A nanobody against a PapB/FocB family regulator

A charged protein surface poses a problem of exchange. Its polar groups are already well served by water, and a binder that covers them must offer suitable partners in return. The site considered here, on a PapB/FocB family fimbrial expression transcriptional regulator from Shewanella, mixed acidic and basic side chains with leucines across helices and loops.

The target sequence, possibly one domain of the protein, was: MTNPRQMNYLLPGGESEKRFELLLSRTKIRSEAVIGALREIYVNGLPQDRAAARFGLDKSNLSRDMSKLEEVAATVEAIKEIDYCHLSERKILRVPVPQINPIPVK

The starting nanobody was: QVQLVESGGGLVQPGGSLRLSCAASGFTIRYSIMTWVRQAPGKGPEWIATIITEYMIDYDDSTKGRFTISRDNAKNTLYLQMTSLKPEDTALYYCAKGNPYSDDFSVSSIAYRGPGTQVTVSS

Here is the predicted structure of the unmutated complex.
């Protein structure tokens, strides 16, 4: 059984500004300091400890807010998997997929 | 030194439209929470709208559907597009850096607002 904590949908330093802001919009997070810290972590790749210090945030509280954003990301990926199955069942549009080792996802 | 300067107010007839501008300097509005507030004579301040990101915009119910908050990040300028104006919209309108409902509310967020621009809706 895979440990759920080892399966993250957000990539620190690897999220686009637009994707980050869309995911954020589905949370109740409204603190400028927290949003700033999360942007630095996910868009710019700043380590969590440094982001917490830079924005004057408690590390435990920042970690809780990171988990809220992960929950949104997980939901988005679950929806995308459902939508992909619907397209495959209908065979309405076939888009070529990479023919080399697909990246394992959750 | 944060500075906000509003413009675009004036006298307009009921049903008319105006676009208010708020030129910001000393900070980047792209990464800031920005708010429009108005204050009518003899009344307390009234929150109108807040923009957090392009996808996180909140409006007060009384102006929802008539007023639109936006920003041009290249010009570092916040906007309030007002339509279907009514006499009760007459007020001093000003922009502010910050969201008074934020968990990280600070005195500096309250302290950073412009002098305002007057909007008068009258026949």
């Amino acid at each position: 059984m895979t440990n759920p904590r080892q399966m993250n949908y957000l990539l620190p330093g690897g999220e686009s500004e637009k994707r980050f802001e869309l995911l954020l919009s589905r949370t109740k997070i409204r603190s400028e300091a927290v949003i700033g810290a999360l942007r630095e972590i996910y868009v710019n790749g700043l380590p969590q400890d440094r982001a917490a210090a830079r924005f004057g945030l408690d590390k435990s509280n920042l970690s809780r807010d990171m988990s809220k954003l992960e929950e949104v990301a997980a939901t988005v990926e679950a929806i995308k998997e459902i939508d992909y199955c619907h397209l495959s069942e209908r065979k309405i549009l076939r888009v070529p997929v990479p023919q080399i080792n697909p990246i394992p996802v959750k | 030194q944060v500075q906000l300067v509003e413009s675009g107010g004036g006298l307009v007839q009921p049903g008319g439209s105006l676009r208010l501008s708020c030129a910001a300097s000393g900070f980047t509005i792209r990464y800031s929470i920005m708010t429009w507030v108005r204050q009518a004579p003899g009344k307390g301040p009234e929150w109108i709208a807040t923009i957090i990101t392009e996808y996180m915009i909140d409006y007060d119910d009384s102006t929802k559907g008539r007023f639109t908050i936006s920003r041009d990040n290249a010009k570092n300028t916040l906007y309030l597009q007002m339509t279907s104006l009514k006499p009760e919209d007459t007020a001093l309108y000003y922009c502010a850096k910050g969201n008074p409902y934020s968990d990280d509310f600070s005195v500096s967020s309250i302290a950073y607002r412009g002098p305002g621009t007057q909007v008068t809706v009258s026949s």

Every structure and every effect on binding was computed rather than measured. Residues are numbered sequentially along each chain, without an antibody scheme, and a script chose the changes, always applying them to the best design so far.

In the starting model, all three binding loops met the target. In CDR1, binder R30 formed salt bridges with target E17 and E21, Y31 lay against target R39, and I33 against target E32. In CDR2, I52 touched the target's own R30 and T53 touched target E21, while Y55 covered target K18, E21 and L22, and M56 covered target L24, S25 and R30. In CDR3, K97 paired with target E32.

The first variant carried S102A, which kept predicted binding steady. Neither serine nor alanine at this CDR3 position made lasting contact with the target, so the hydroxyl appeared dispensable. The change was not kept.

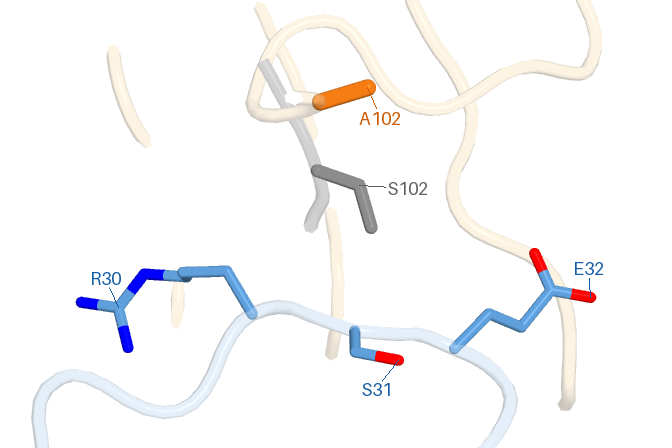
S102A near target R30, S31 and E32, with the old side chain in gray, the new one in orange and target residues in blue. Here and below, any dashes link polar atoms that lie close in one sampled model; a bond that most other predictions lack is treated as absent in the text.

When D58E and D104E were made together, computed binding stayed put. In CDR2, the longer glutamate at position 58 reached target R30 and formed a salt bridge that aspartate had not. Position 104, in CDR3, had no steady partner in either form. Neither change was retained.

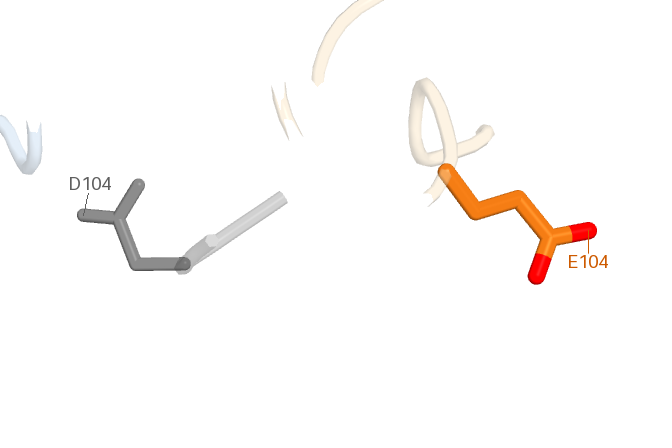
D104E, with the old binder laid onto the new pose and no target residue near enough to draw.

For the binder carrying F105P, predicted association was on par with the starting design. Proline removed an aromatic ring and restricted the CDR3 backbone, but neither residue engaged the target consistently. The starting design remained in place.

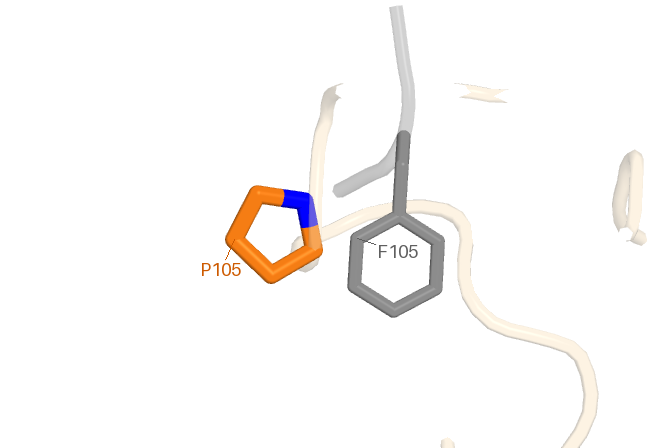
F105P, with the old binder superposed on the new pose and no target residue within drawing range.

On its own, D58E left modelled binding about the same and was not adopted. The salt bridge to target R30 appeared again. An ion pair must repay the cost of removing water and immobilizing side chains, and this one may only have broken even.

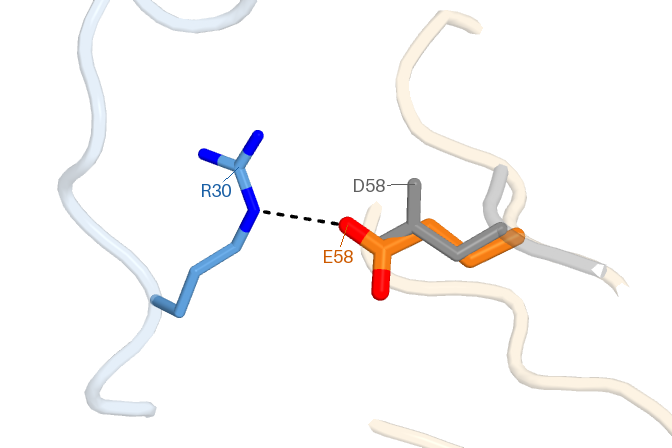
D58E beside target R30.

When Y31L, S32G and M56H were combined, predicted binding fell sharply, and the variant could not be placed reliably. The changes removed the ring lying on target R39, a serine that grazed target E32, and the flexible methionine fitted against target L24, S25 and R30. Lost packing or a looser CDR1 could have been responsible, but the effects could not be separated.

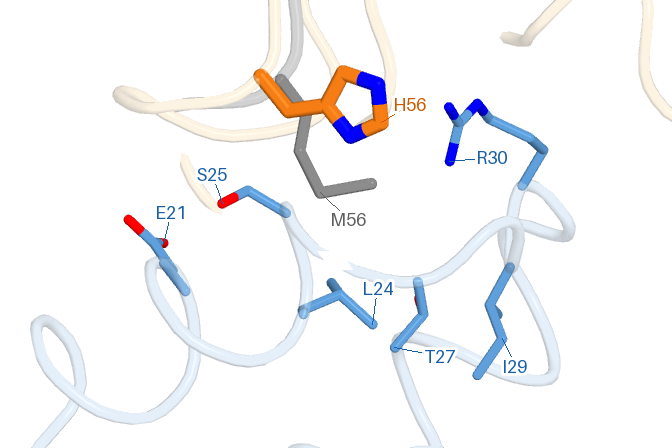
M56H among target E21, L24, S25, T27, I29 and R30.

For the binder carrying M56R and S102A, computed association was strongly disfavored relative to the starting design, and its pose was uncertain. Since S102A alone had been neutral, suspicion fell on M56R. Arginine would have brought a positive charge to a spot bordered by the target's nonpolar L24 and positive R30.

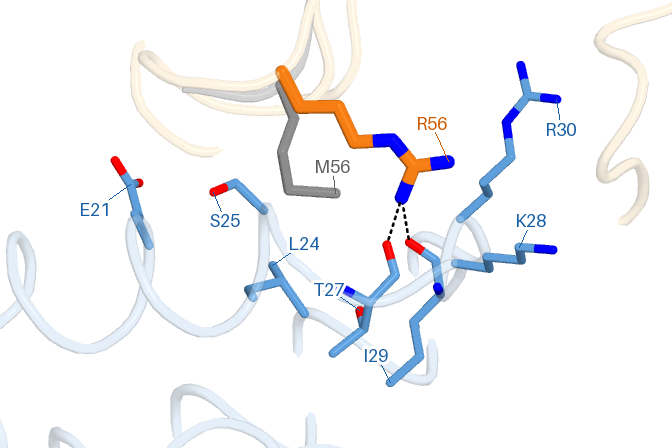
M56R with its target neighbors, including L24, S25 and R30.

Together, Y31L and D58Y greatly lowered predicted binding, leaving no dependable model of the complex. Leucine lacked the flat face that tyrosine had offered target R39, and a bulky ring replaced an aspartate with no steady contact. Either change might have contributed.

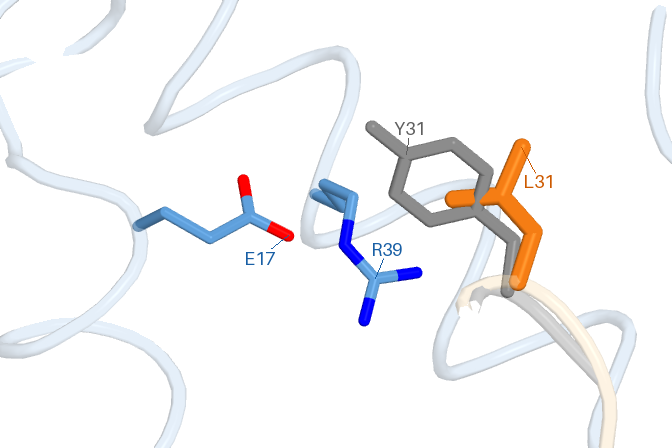
Y31L near target E17 and R39, with the variant laid onto the earlier design's pose.

When Y31N was made alone, predicted binding went down, and no clear pose emerged. This variant isolated the tyrosine that rested on target R39. Aromatic rings associate well with the planar, positive end of arginine, and a small amide probably could not supply the same surface.

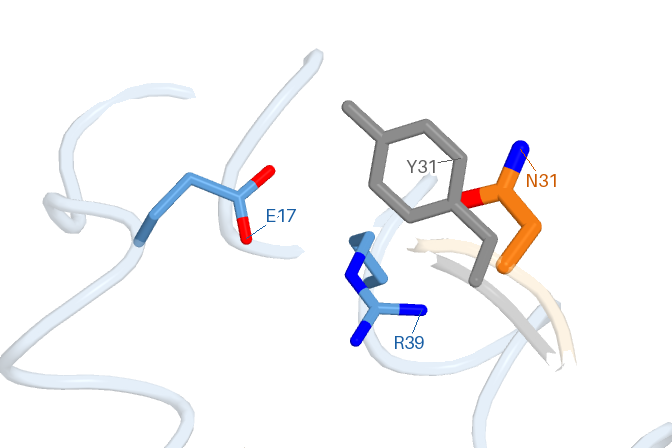
Y31N near target E17 and R39.

For the binder carrying T53H and D58K, modelled association was heavily disfavored, with no trustworthy placement. Histidine may have crowded target E21, where the compact threonine had fitted, and lysine may have been repelled by target R30. Neither was tested alone, and the starting sequence was still the best design so far.

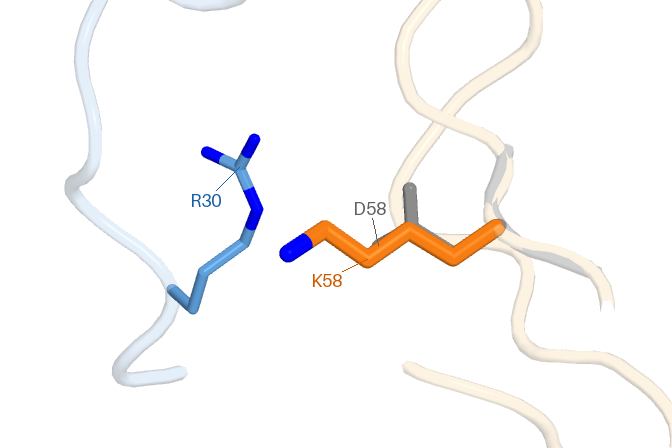
D58K beside target R30, with the variant superposed on the earlier design's pose.

In CDR2, Y55H lowered predicted binding and left the geometry unresolved. Tyrosine had spanned target K18, E21 and L22, where a leucine and the hydrocarbon stems of charged residues offered a surface for packing. The smaller, more polar histidine plausibly covered it less well.

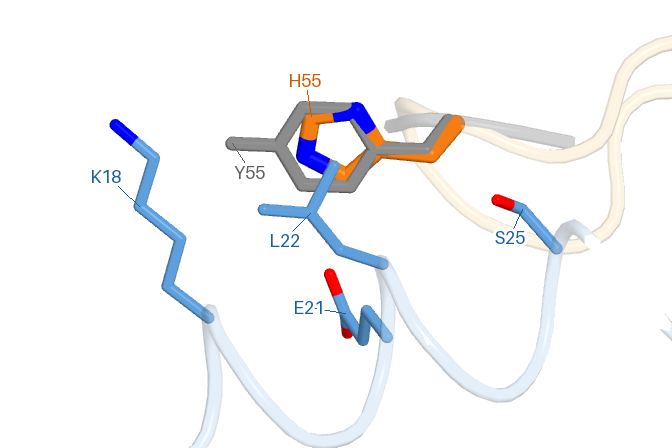
Y55H with target K18, E21, L22 and S25.

When S32T was made, computed binding stayed level. Threonine, like serine, only brushed target E32. Elsewhere, binder N99 gained a hydrogen bond to the backbone of target R30, while binder K97 lost its salt bridge to target E32. Gain and loss may have cancelled, and the change was set aside.

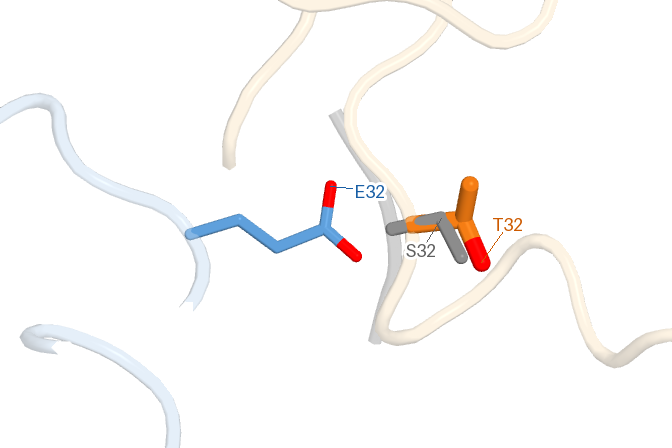
S32T beside target E32.

For the binder carrying I33N, D58E and F105P, predicted association was favored over the starting design. Isoleucine had simply rested against target E32. Asparagine kept that packing and added a hydrogen bond to the backbone of target R30 and a backbone hydrogen bond with target E32. Binder E58 again paired with target R30, and P105 had no regular partner. Because D58E and F105P had each been neutral, the new hydrogen bonds were the likeliest source of the gain, although the changes may have cooperated. All three were carried forward.

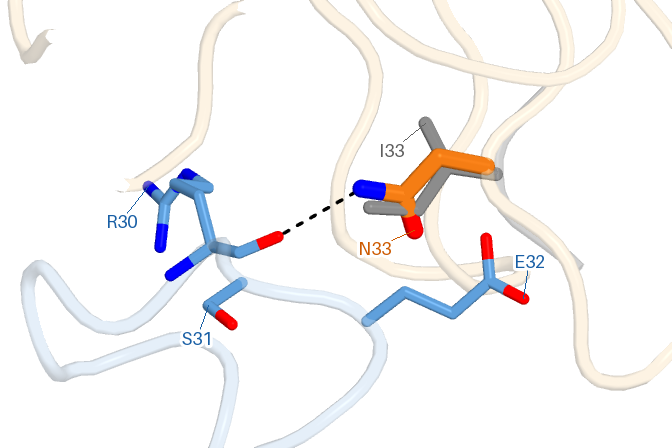
I33N with target R30, S31 and E32.

On this new background, S102A and D103S raised predicted binding. Neither CDR3 position held a steady contact before or after, so the contacts did not explain the result. S102A had been neutral in the starting design, but D103S was never tried alone. Both joined the best design so far.

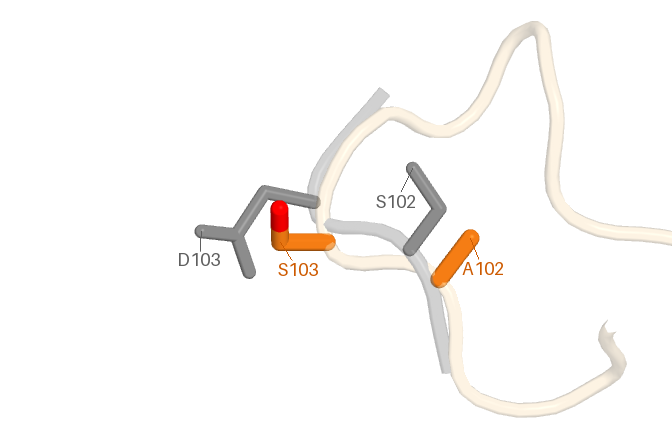
S102A and D103S, with no target residue close enough to draw.

When Y31W and N33Q were introduced, modelled binding went down. Tryptophan still lay on target R39 and also reached target E17. Glutamine kept the hydrogen bond to the backbone of target R30 but lost both bonding and packing with target E32. Binder E54 gained a backbone hydrogen bond with target E21, while binder I52 and K97 lost their holds on target R30 and E32, respectively. The larger side chains may have shifted the fit, and the pair was dropped.

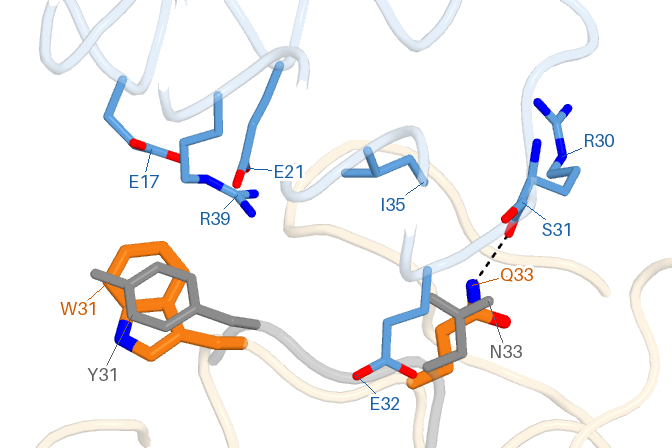
N33Q and Y31W with target residues including E17, R30, E32 and R39.

For the binder carrying R30Y and S32W, predicted association was far less favorable than for the best design so far, and no credible pose was found. Binder R30 could no longer offer a positive charge to target E17 and E21, and a large indole replaced the small serine at the edge of target E32. Lost charge pairing and crowding were both plausible causes.

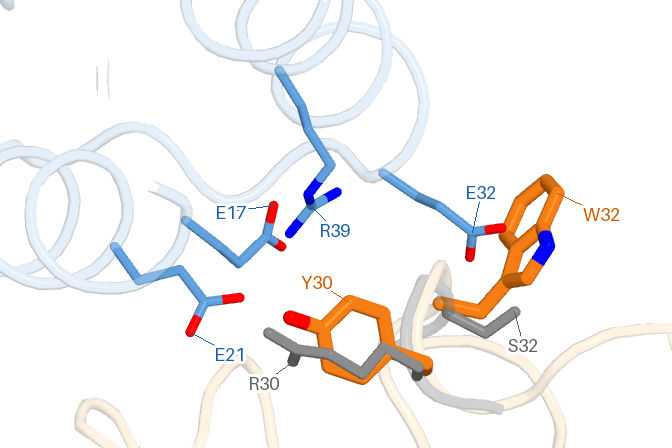
R30Y and S32W near target E17, E21, E32 and R39, with the variant laid onto the earlier design's pose.

The combination of N33W, T53S and E58K sharply lowered computed binding and left the binder's position in doubt. It removed the amide that bonded to the target backbone, trimmed the side chain against target E21, and reversed the charge facing target R30. Any of these could have mattered, and none was kept.

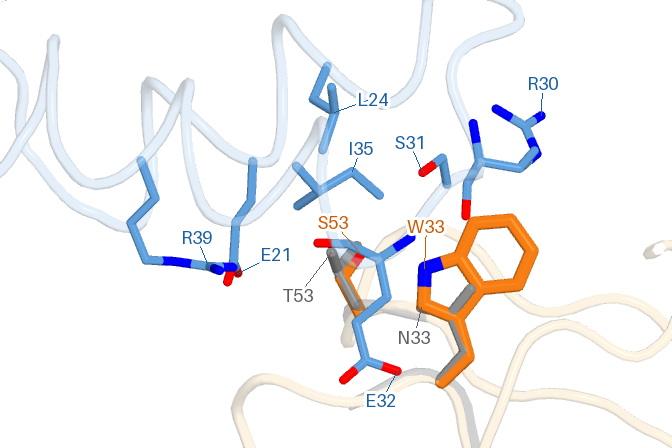
N33W and T53S near target residues including E21, R30 and E32, with the variant placed on the earlier design's pose.

When G98E was made in CDR3, predicted binding went up. Glycine had made no steady contact, and glutamate only skimmed target E32. Nearby, however, binder P100 gained a backbone hydrogen bond with target S31, along with packing and a backbone-to-backbone hydrogen bond with target E32, while binder V107 came away from target R30. The benefit was probably indirect, arising from a reseated loop. G98E was carried forward.

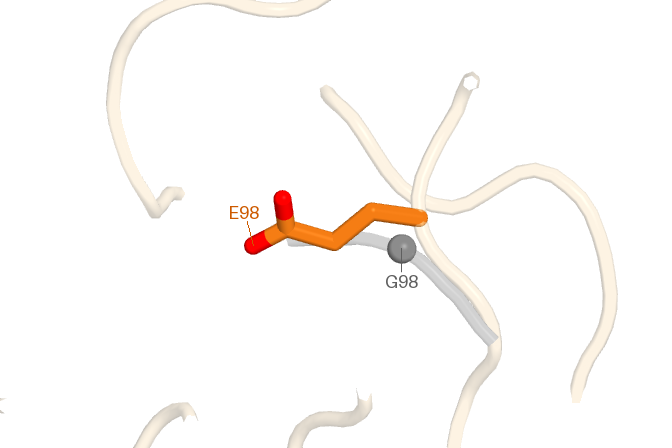
G98E, with no target residue near enough to be shown.

For the binder carrying R30Y, Y31T and Y55E, modelled association was disfavored relative to the best design so far. Binder Y30 touched and hydrogen-bonded to target E17, but the salt bridges to target E17 and E21 were gone, as was the arginine's close approach to the like-charged target R39. Binder T31 made only glancing contact with target E32 and R39. Binder E55 paired with target K18 and still lay against target E21 and L22. The new interactions apparently did not repay those lost, and the changes were discarded.

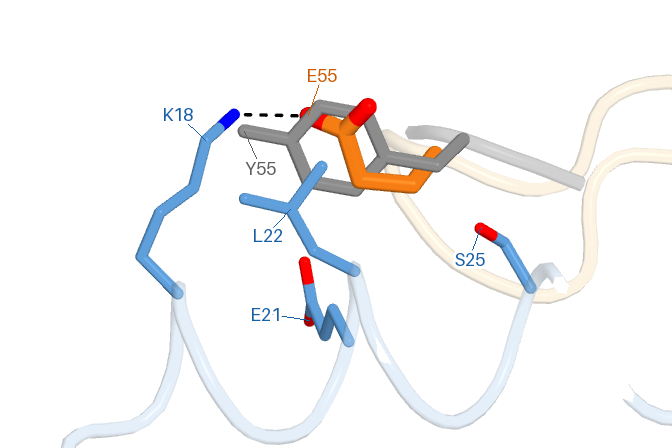
Y55E with target K18, E21, L22 and S25.

The best design overall carried I33N, D58E, G98E, S102A, D103S and F105P. It was predicted to bind far better than the start, with a confidently modelled interface.

Its sequence was: QVQLVESGGGLVQPGGSLRLSCAASGFTIRYSNMTWVRQAPGKGPEWIATIITEYMIEYDDSTKGRFTISRDNAKNTLYLQMTSLKPEDTALYYCAKENPYASDPSVSSIAYRGPGTQVTVSS

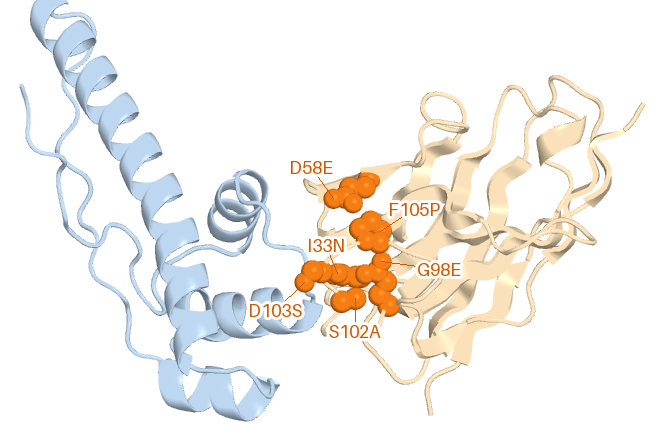
The final complex, with the target in pale blue, the binder in pale orange and side chains that differ from the start as orange spheres.

The predictions favored a binder that hydrogen-bonded along the target stretch from R30 to A33. A short amide at binder position 33 suited this role, as did a CDR3 with glutamate at 98, in which P100 met target S31, E32 and A33. Beside it, binder Y101 lay on target A33 and L57 and bonded to the backbone of target F55. Around this core, the models favored tyrosines at binder positions 31 and 55, a flexible nonpolar methionine at 56, and the packing of I52 and T53. Charges were matched locally: binder R30 with target E17 and E21, binder K97 with target E32, and binder E58 with target R30, although that last pair brought no gain alone.

The predictions argued against smaller polar replacements for binder Y31 and Y55. With less certainty, because the changes came in groups, they also disfavored histidine or arginine at binder position 56, lysine at 58, larger side chains at 33, tryptophan at 32, and loss of the arginine at 30.